# Reading a minibinder's interface with a nucleotidyltransferase domain

The starting design is a 78-residue minibinder that lays two helices against a nucleotidyltransferase domain-containing protein from Sphaerotilaceae.

Target sequence: MTAPADEAALAARLSIEPHHLALVRQILARLLPEREVWAFGSRAGGGAHPPKPWSDLDLAVIGAHALTLDEQAALAEAFSESDLPWRVDVVDWATLDEAFRARIAAARLLVLSGSQRSGSR

Starting binder: DEEDPLDLWRDVRKKLLRLQMRQLLNELLTVFFTLGGEGHDDDDDDDDKVRRRRKKLKVLIRLLLKYAKRFKDLEDDQ

Computed backbone of the complex, before any changes:
């Protein structure tokens, strides 16, 4: 989770500040340490126009298992209480039908890989 | 502007929120039926189960309200 060069490049692609991306990743890694997470929507190039400074950050939590209610609530609360300047919307990939999955996958950016756990060592 | 009154992602977000709210409502109903929300109350025999299910109910209601508010915000921006 501490990869500043990677964070700066991804933040630029999402049109957000690097330290805001770091906060997003910190929340995701703490609450969902094993999940891959994608950004989609306008910040990931999936909209008809470029994002605005206040555009939502849309995240999809990837995996075969649905998020538990506790995970969903913890995510919603953590992002709502953060000092991020835009809203973060989280969707649960495991609960989506194929049409929605295809739209998300067509324009996505990897936010959290899920296979790499920082802090070991 | 807003630029975005015809944003395709707005329509996708609304559909996703409806799906999420429907799933949460189904979970809410399942909690009611397993807790005997209208039936017998044998919960005194297992306090941990009752407490967990009531906490789950509170979480479901909070999430439903948050998602409904988000959905209304998307509608009002039109």
């Amino acid at each position: 989770m501490t990869a500043p060069a990677d964070e700066a490049a991804l933040a630029a692609r999402l049109s957000i500040e690097p330290h805001h991306l770091a906060l997003v990743r910190q929340i995701l890694a703490r609450l969902l340490p094993e999940r891959e997470v994608w950004a989609f929507g306008s910040r990931a190039g999936g909209g008809a126009h470029p994002p605005k400074p206040w555009s939502d950050l849309d995240l999809a939590v990837i995996g075969a298992h649905a998020l538990t209610l506790d995970e969903q609530a913890a995510l919603a609360e953590a992002f709502s209480e953060s000092d991020l300047p835009w809203r973060v919307d989280v969707v649960d990939w495991a609960t989506l039908d194929e049409a929605f999955r295809a739209r998300i996958a067509a324009a996505r950016l990897l936010v959290l890989s899920g296979s790499q756990r920082s802090g070991s060592r | 502007d807003e630029e975005d009154p015809l944003d395709l992602w707005r329509d996708v977000r609304k559909k996703l929120l409806r799906l999420q709210m429907r799933q949460l409502l189904n979970e809410l109903l399942t909690v009611f039926f397993t807790l005997g929300g209208e039936g017998h109350d044998d919960d005194d025999d297992d306090d941990d189960k009752v407490r967990r299910r009531r906490k789950k109910l509170k979480v479901l209601i909070r999430l439903l309200l948050k998602y409904a508010k988000r959905f209304k915000d998307l509608e009002d921006d039109q």

Binder helix 1 runs past the target's Phe40, Asp58 and Phe100, while helix 2 stretches from target Leu69 to Arg87. Structures and outcomes here all come from prediction, with nothing measured in an experiment. Each variant is made from, and compared with, the best design so far, called the working design. Substitutions always refer to the binder.

## The aspartate patch and the surrounding nonpolar contacts

R13E/K15F changes binder Arg13, which forms salt bridges with target Asp56 and Asp58, and binder Lys15, which rests on target Phe100. The variant ranks far lower. It has no reliable pose, but repulsion between glutamate and the aspartates is a plausible cause.

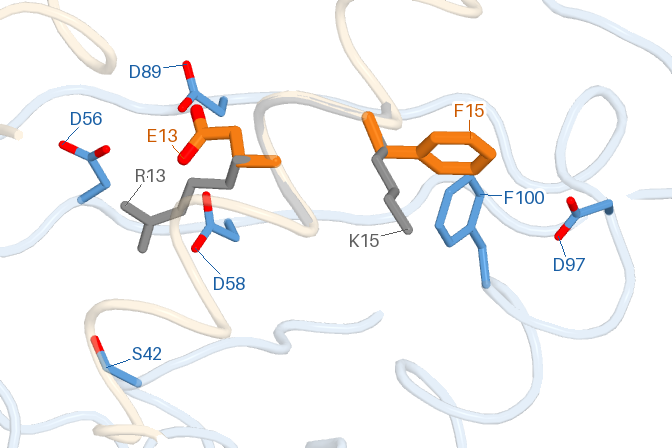
R13E/K15F laid onto the earlier pose, with old side chains gray, new ones orange and target residues, including Asp56, Asp58 and Phe100, blue. Each close-up shows one of several predicted models, with close polar atoms joined by dashes; the text counts only contacts that most of the models share.

D4L/L60Q replaces an aspartate that grazes target His49 and a leucine lying against target Leu69. The pair is predicted to destabilize the complex. The pose is uncertain, though glutamine may suit a nonpolar neighbor poorly.

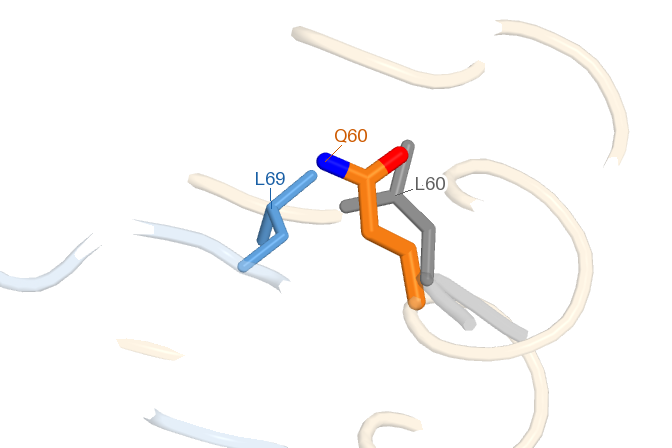
L60Q laid onto the earlier pose beside target Leu69.

In D1N/W9I, binder Asp1 has no lasting contact, whereas binder Trp9 touches target Phe40, Gly41, Gly46, Arg103 and Ile104. A weaker binder is expected. No dependable pose emerges, but isoleucine probably cannot cover the surface that a broad indole ring does.

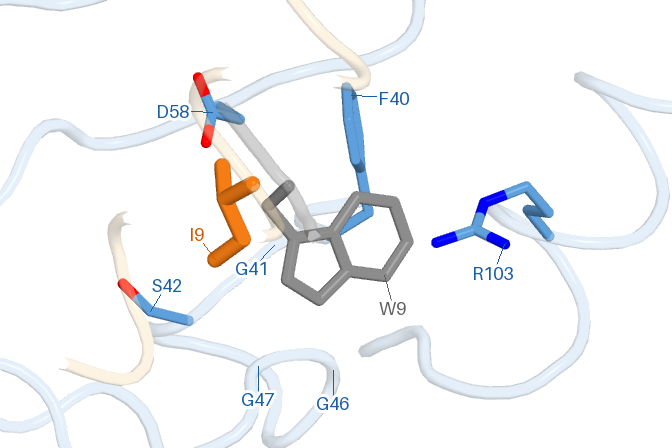
W9I laid onto the earlier pose near target Phe40, Gly41 and Arg103.

L6D/R13K alters binder Leu6, which has no steady partner, and the arginine paired with target Asp56 and Asp58. It ranks far higher and becomes the working design. Binder Lys13 keeps both salt bridges, and binder Asp6 hydrogen-bonds to target Ser42 and Ser55. Nearby, binder Asp4 pairs with target Lys52, although the tryptophan loses target Gly46. The new polar network may anchor the start of helix 1, but neither substitution can be credited alone.

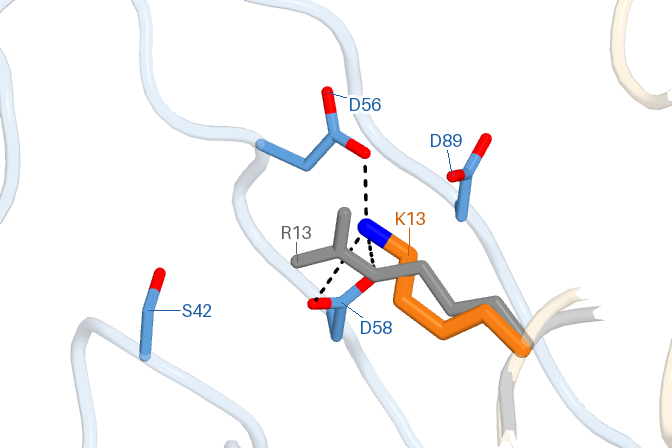
R13K among target Asp56, Asp58 and Asp89.

D1Y/L16M changes an aspartate that now brushes target His49 and a leucine set against target Phe40 and Phe100. This variant ranks lower. The tyrosine finds no steady partner, and the methionine meets target Val91 and Leu96 instead, suggesting that branched leucine fits the aromatic rings better.

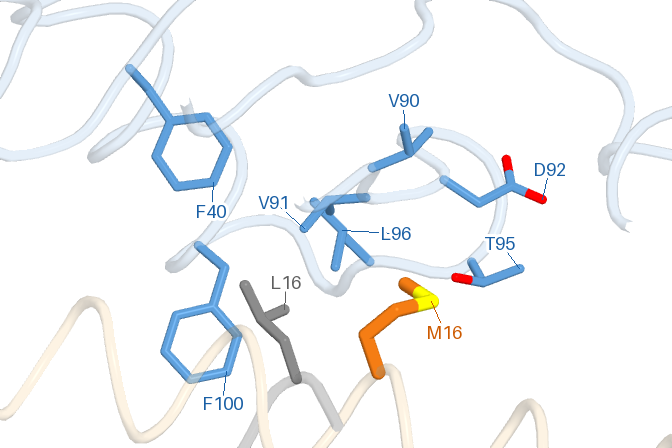
L16M with target Phe40, Val91, Leu96 and Phe100.

## Along the target helix bearing Leu69

L60I/K66F replaces side chains that lean on target Leu69 and Ala76, respectively. It is predicted to stabilize the complex and is carried forward. Both contacts persist, and binder Tyr67 gains a hydrogen bond to target Gln72. Phenylalanine may suit the nonpolar alanine better than lysine does, though isoleucine could also contribute.

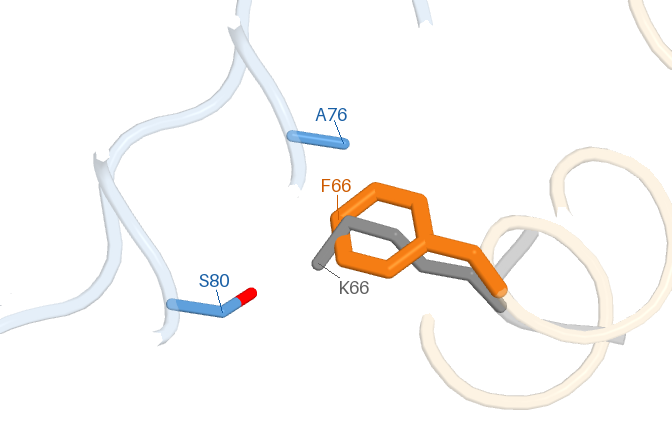
K66F beside target Ala76 and Ser80.

I60G/R70F removes that isoleucine from target Leu69, along with an arginine bridging target Asp56 and Asp89. The result ranks lower. Glycine hardly reaches the leucine, and phenylalanine lies against target Asp56 and Arg87 without forming salt bridges. Either loss could be responsible.

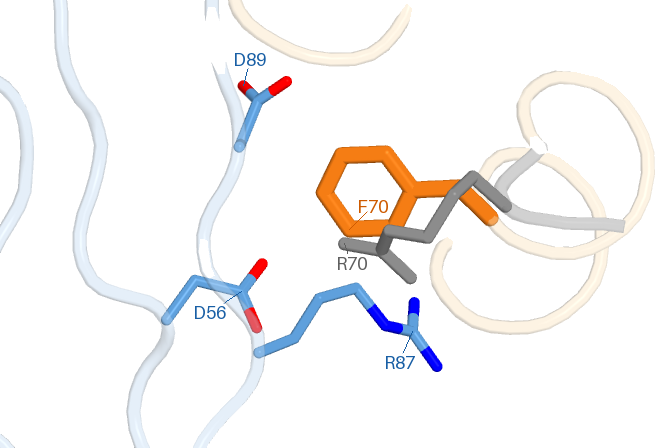
R70F with target Asp56, Arg87 and Asp89.

E2N/L24M alters two marginal contacts, with target His49 and Leu69, respectively. Expected to be a stronger binder, it becomes the working design. The asparagine stays peripheral, while binder Met24 and Glu27 settle against target Leu69 and binder Leu16 gains target Val91. Fuller packing is the likely reason.

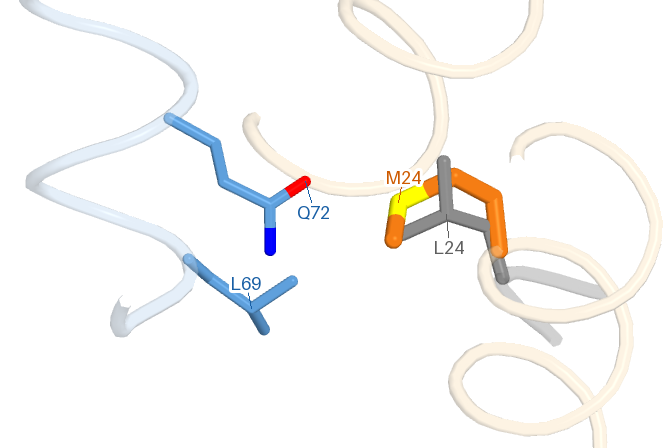
L24M near target Leu69 and Gln72.

## The start of helix 1 and the interface rim

P5D/W9I replaces a proline touching target Ser42 and the tryptophan covering target Phe40, Gly41 and Arg103. It ranks lower. Both new residues make only glancing contacts, and the polar links to target Ser42, Lys52 and Ser55 disappear. The original pair may hold this end of the helix in place.

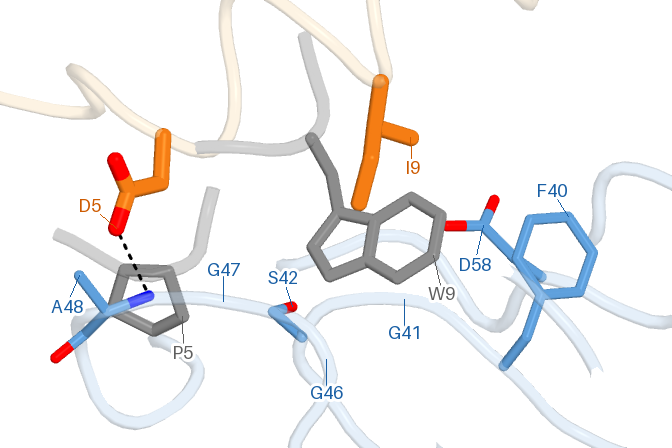
P5D/W9I near target Phe40, Gly41, Ser42 and Gly47.

In L8I/K55R, the old leucine has a backbone hydrogen bond to target Arg103, and the lysine has no consistent contact. The ranking is essentially unchanged, so the working design stays. Isoleucine only skims target Arg103, while the new arginine pairs with target Asp70, perhaps an even trade.

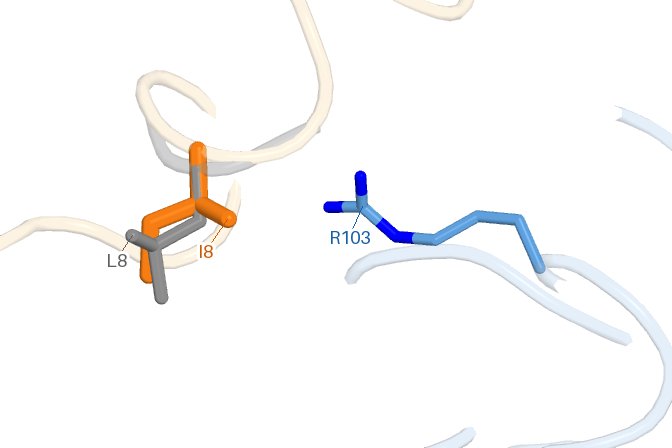
L8I beside target Arg103.

## The target's Ala73, Phe100 and Asp56 surfaces

Q20I/L63H changes a glutamine hydrogen-bonded to the backbone of target Val90 and a leucine nestled against target Gln72 and Ala73. It is predicted to destabilize the complex greatly. Isoleucine makes no steady contact, and histidine shifts to target Leu69, which binder Met24 loses. Both the missing hydrogen bond and the disturbed packing may matter.

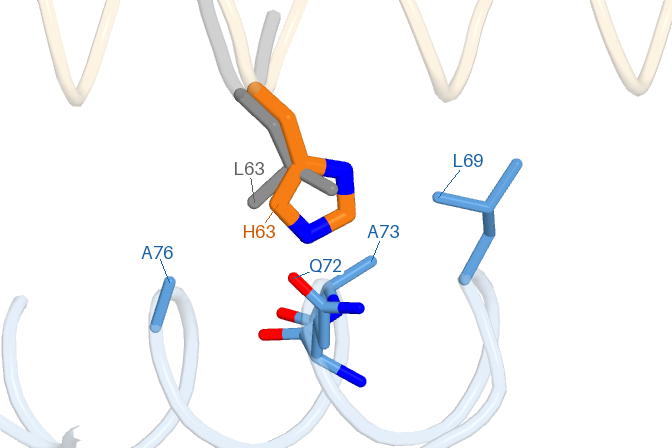
L63H with target Leu69, Gln72 and Ala73.

V12E/L63F replaces the same leucine and a valine resting on target Phe100. A much weaker binder is expected. Without a trustworthy pose, a charge beside the target's ring and excess bulk at binder position 63 remain only possible causes.

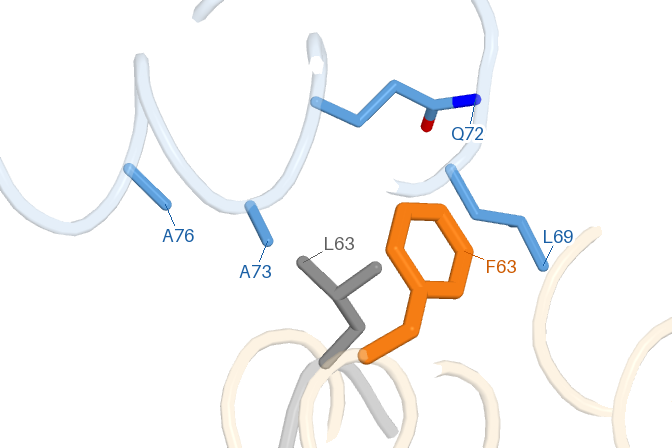
L63F near target Gln72, Ala73 and Ala76.

N2T/L74V changes residues that scarcely reach target His49 and Asp56, respectively. It ranks about level and is not kept. Threonine has no lasting contact and valine remains marginal, suggesting that little depends on either position.

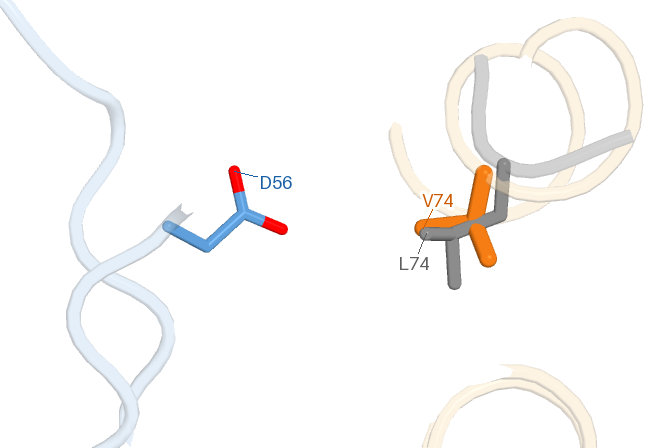
L74V beside target Asp56.

I60E/L63F alters the isoleucine on target Leu69 and the leucine on target Gln72 and Ala73. The variant ranks far lower. Glutamate still meets target Leu69 and phenylalanine touches a wider surface, but binder Gln20 loses its bond to target Val90. Broader contact need not mean better fit: the ring may displace the helices, and the charge may be costly beside leucine.

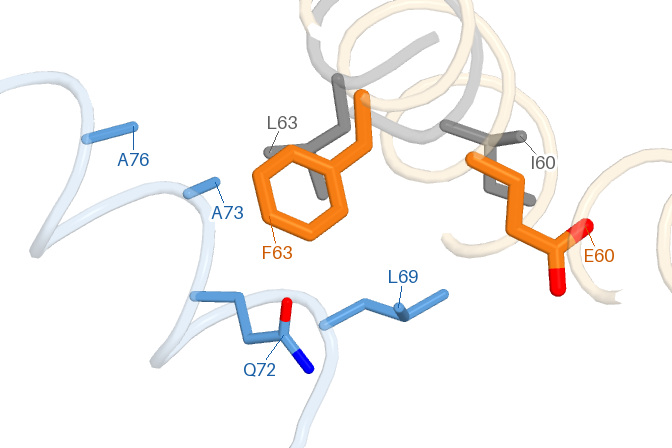
I60E/L63F with target Leu69, Gln72, Ala73 and Ala76.

V12S/F66Q puts polar groups in place of side chains touching target Phe100 and Ala76, respectively. Binding is predicted to weaken. Serine keeps its contact and hydrogen-bonds to target Arg103, but glutamine only brushes the target, and links to target Lys52 and Ser55 vanish. The gains apparently fail to offset the losses.

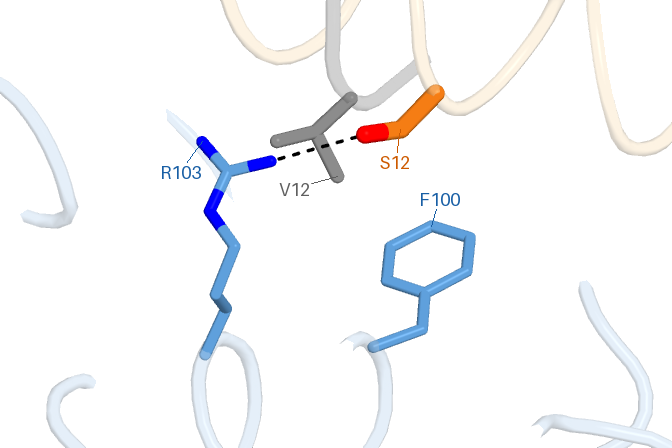
V12S with target Phe100 and Arg103.

## Around target Arg87, Phe40 and Thr95

L74Q/D77E changes a leucine just within reach of target Asp56 and an aspartate paired with target Arg87. Predicted stability hardly moves, and the working design stands. Glutamate preserves the salt bridge, so either acid seems to serve. Binder Arg70 loses its bridge to target Asp56 at no evident net cost.

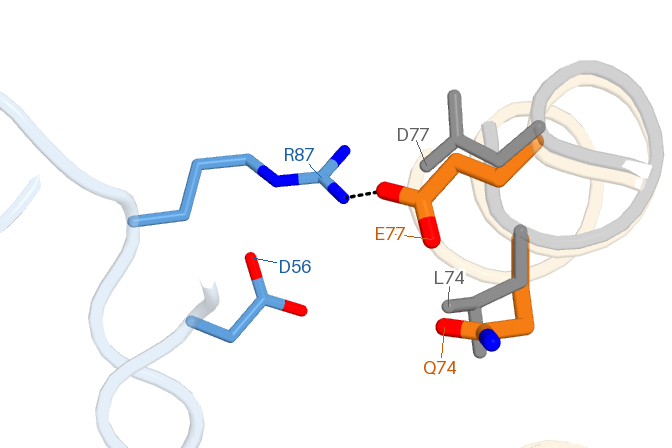
L74Q/D77E near target Asp56 and Arg87.

W9Q/Q23H replaces the tryptophan on target Phe40, Gly41 and Arg103 and a glutamine hydrogen-bonded to target Thr95. It ranks far lower. The new glutamine makes little contact, histidine has no steady partner, and links to target Ser42 and Lys52 are lost. This again suggests that the indole helps seat helix 1, although it is never changed alone.

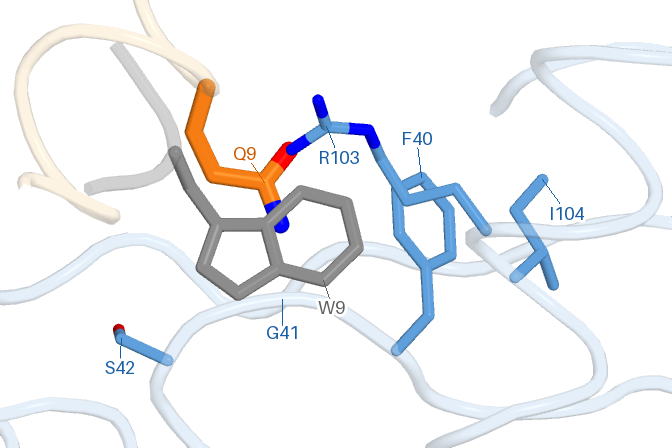
W9Q among target Phe40, Gly41, Ser42 and Arg103.

## The whole interface

The best design overall carries E2N/L6D/R13K/L24M/L60I/K66F. It ranks far higher than the start and has a confidently predicted interface.

Final binder: DNEDPDDLWRDVKKKLLRLQMRQMLNELLTVFFTLGGEGHDDDDDDDDKVRRRRKKLKVIIRLLLFYAKRFKDLEDDQ

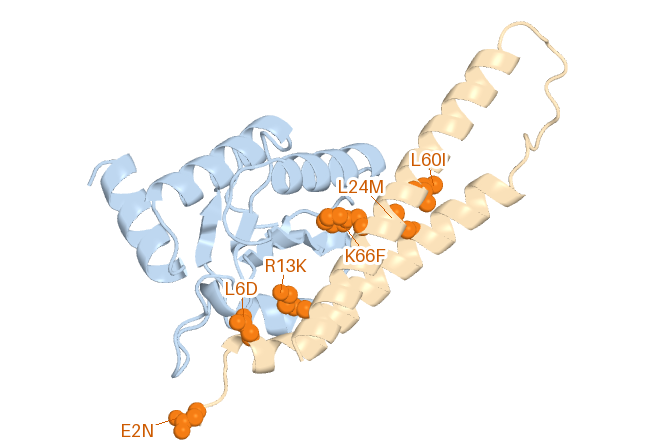
The final complex, with the target pale blue, the binder pale orange and side chains that differ from the start as orange spheres.

Because substitutions come in pairs, preferences at single positions are inferences. On binder helix 1, the predictions favor a broad aromatic at 9 against target Phe40 and Gly41, a positive charge at 13 facing the target's aspartates, and a hydrogen-bond acceptor at 6 for target Ser42 and Ser55. They also favor branched nonpolar residues at 12 and 16 against target Phe100, and glutamines at 20 and 23 for target Val90 and Thr95.

Along the target's Leu69 helix, the predictions favor nonpolar packing from binder Met24, Ile60, Leu63 and Phe66. Beyond it, binder Arg70 and an acid at 77 supply complementary charges. Changes to avoid, as they occur in lower-ranked variants, are an acid at binder position 13, a smaller residue at 9, polar residues at 12 or 60, rings at 63, and loss of the polar contacts at 20, 23 or 70.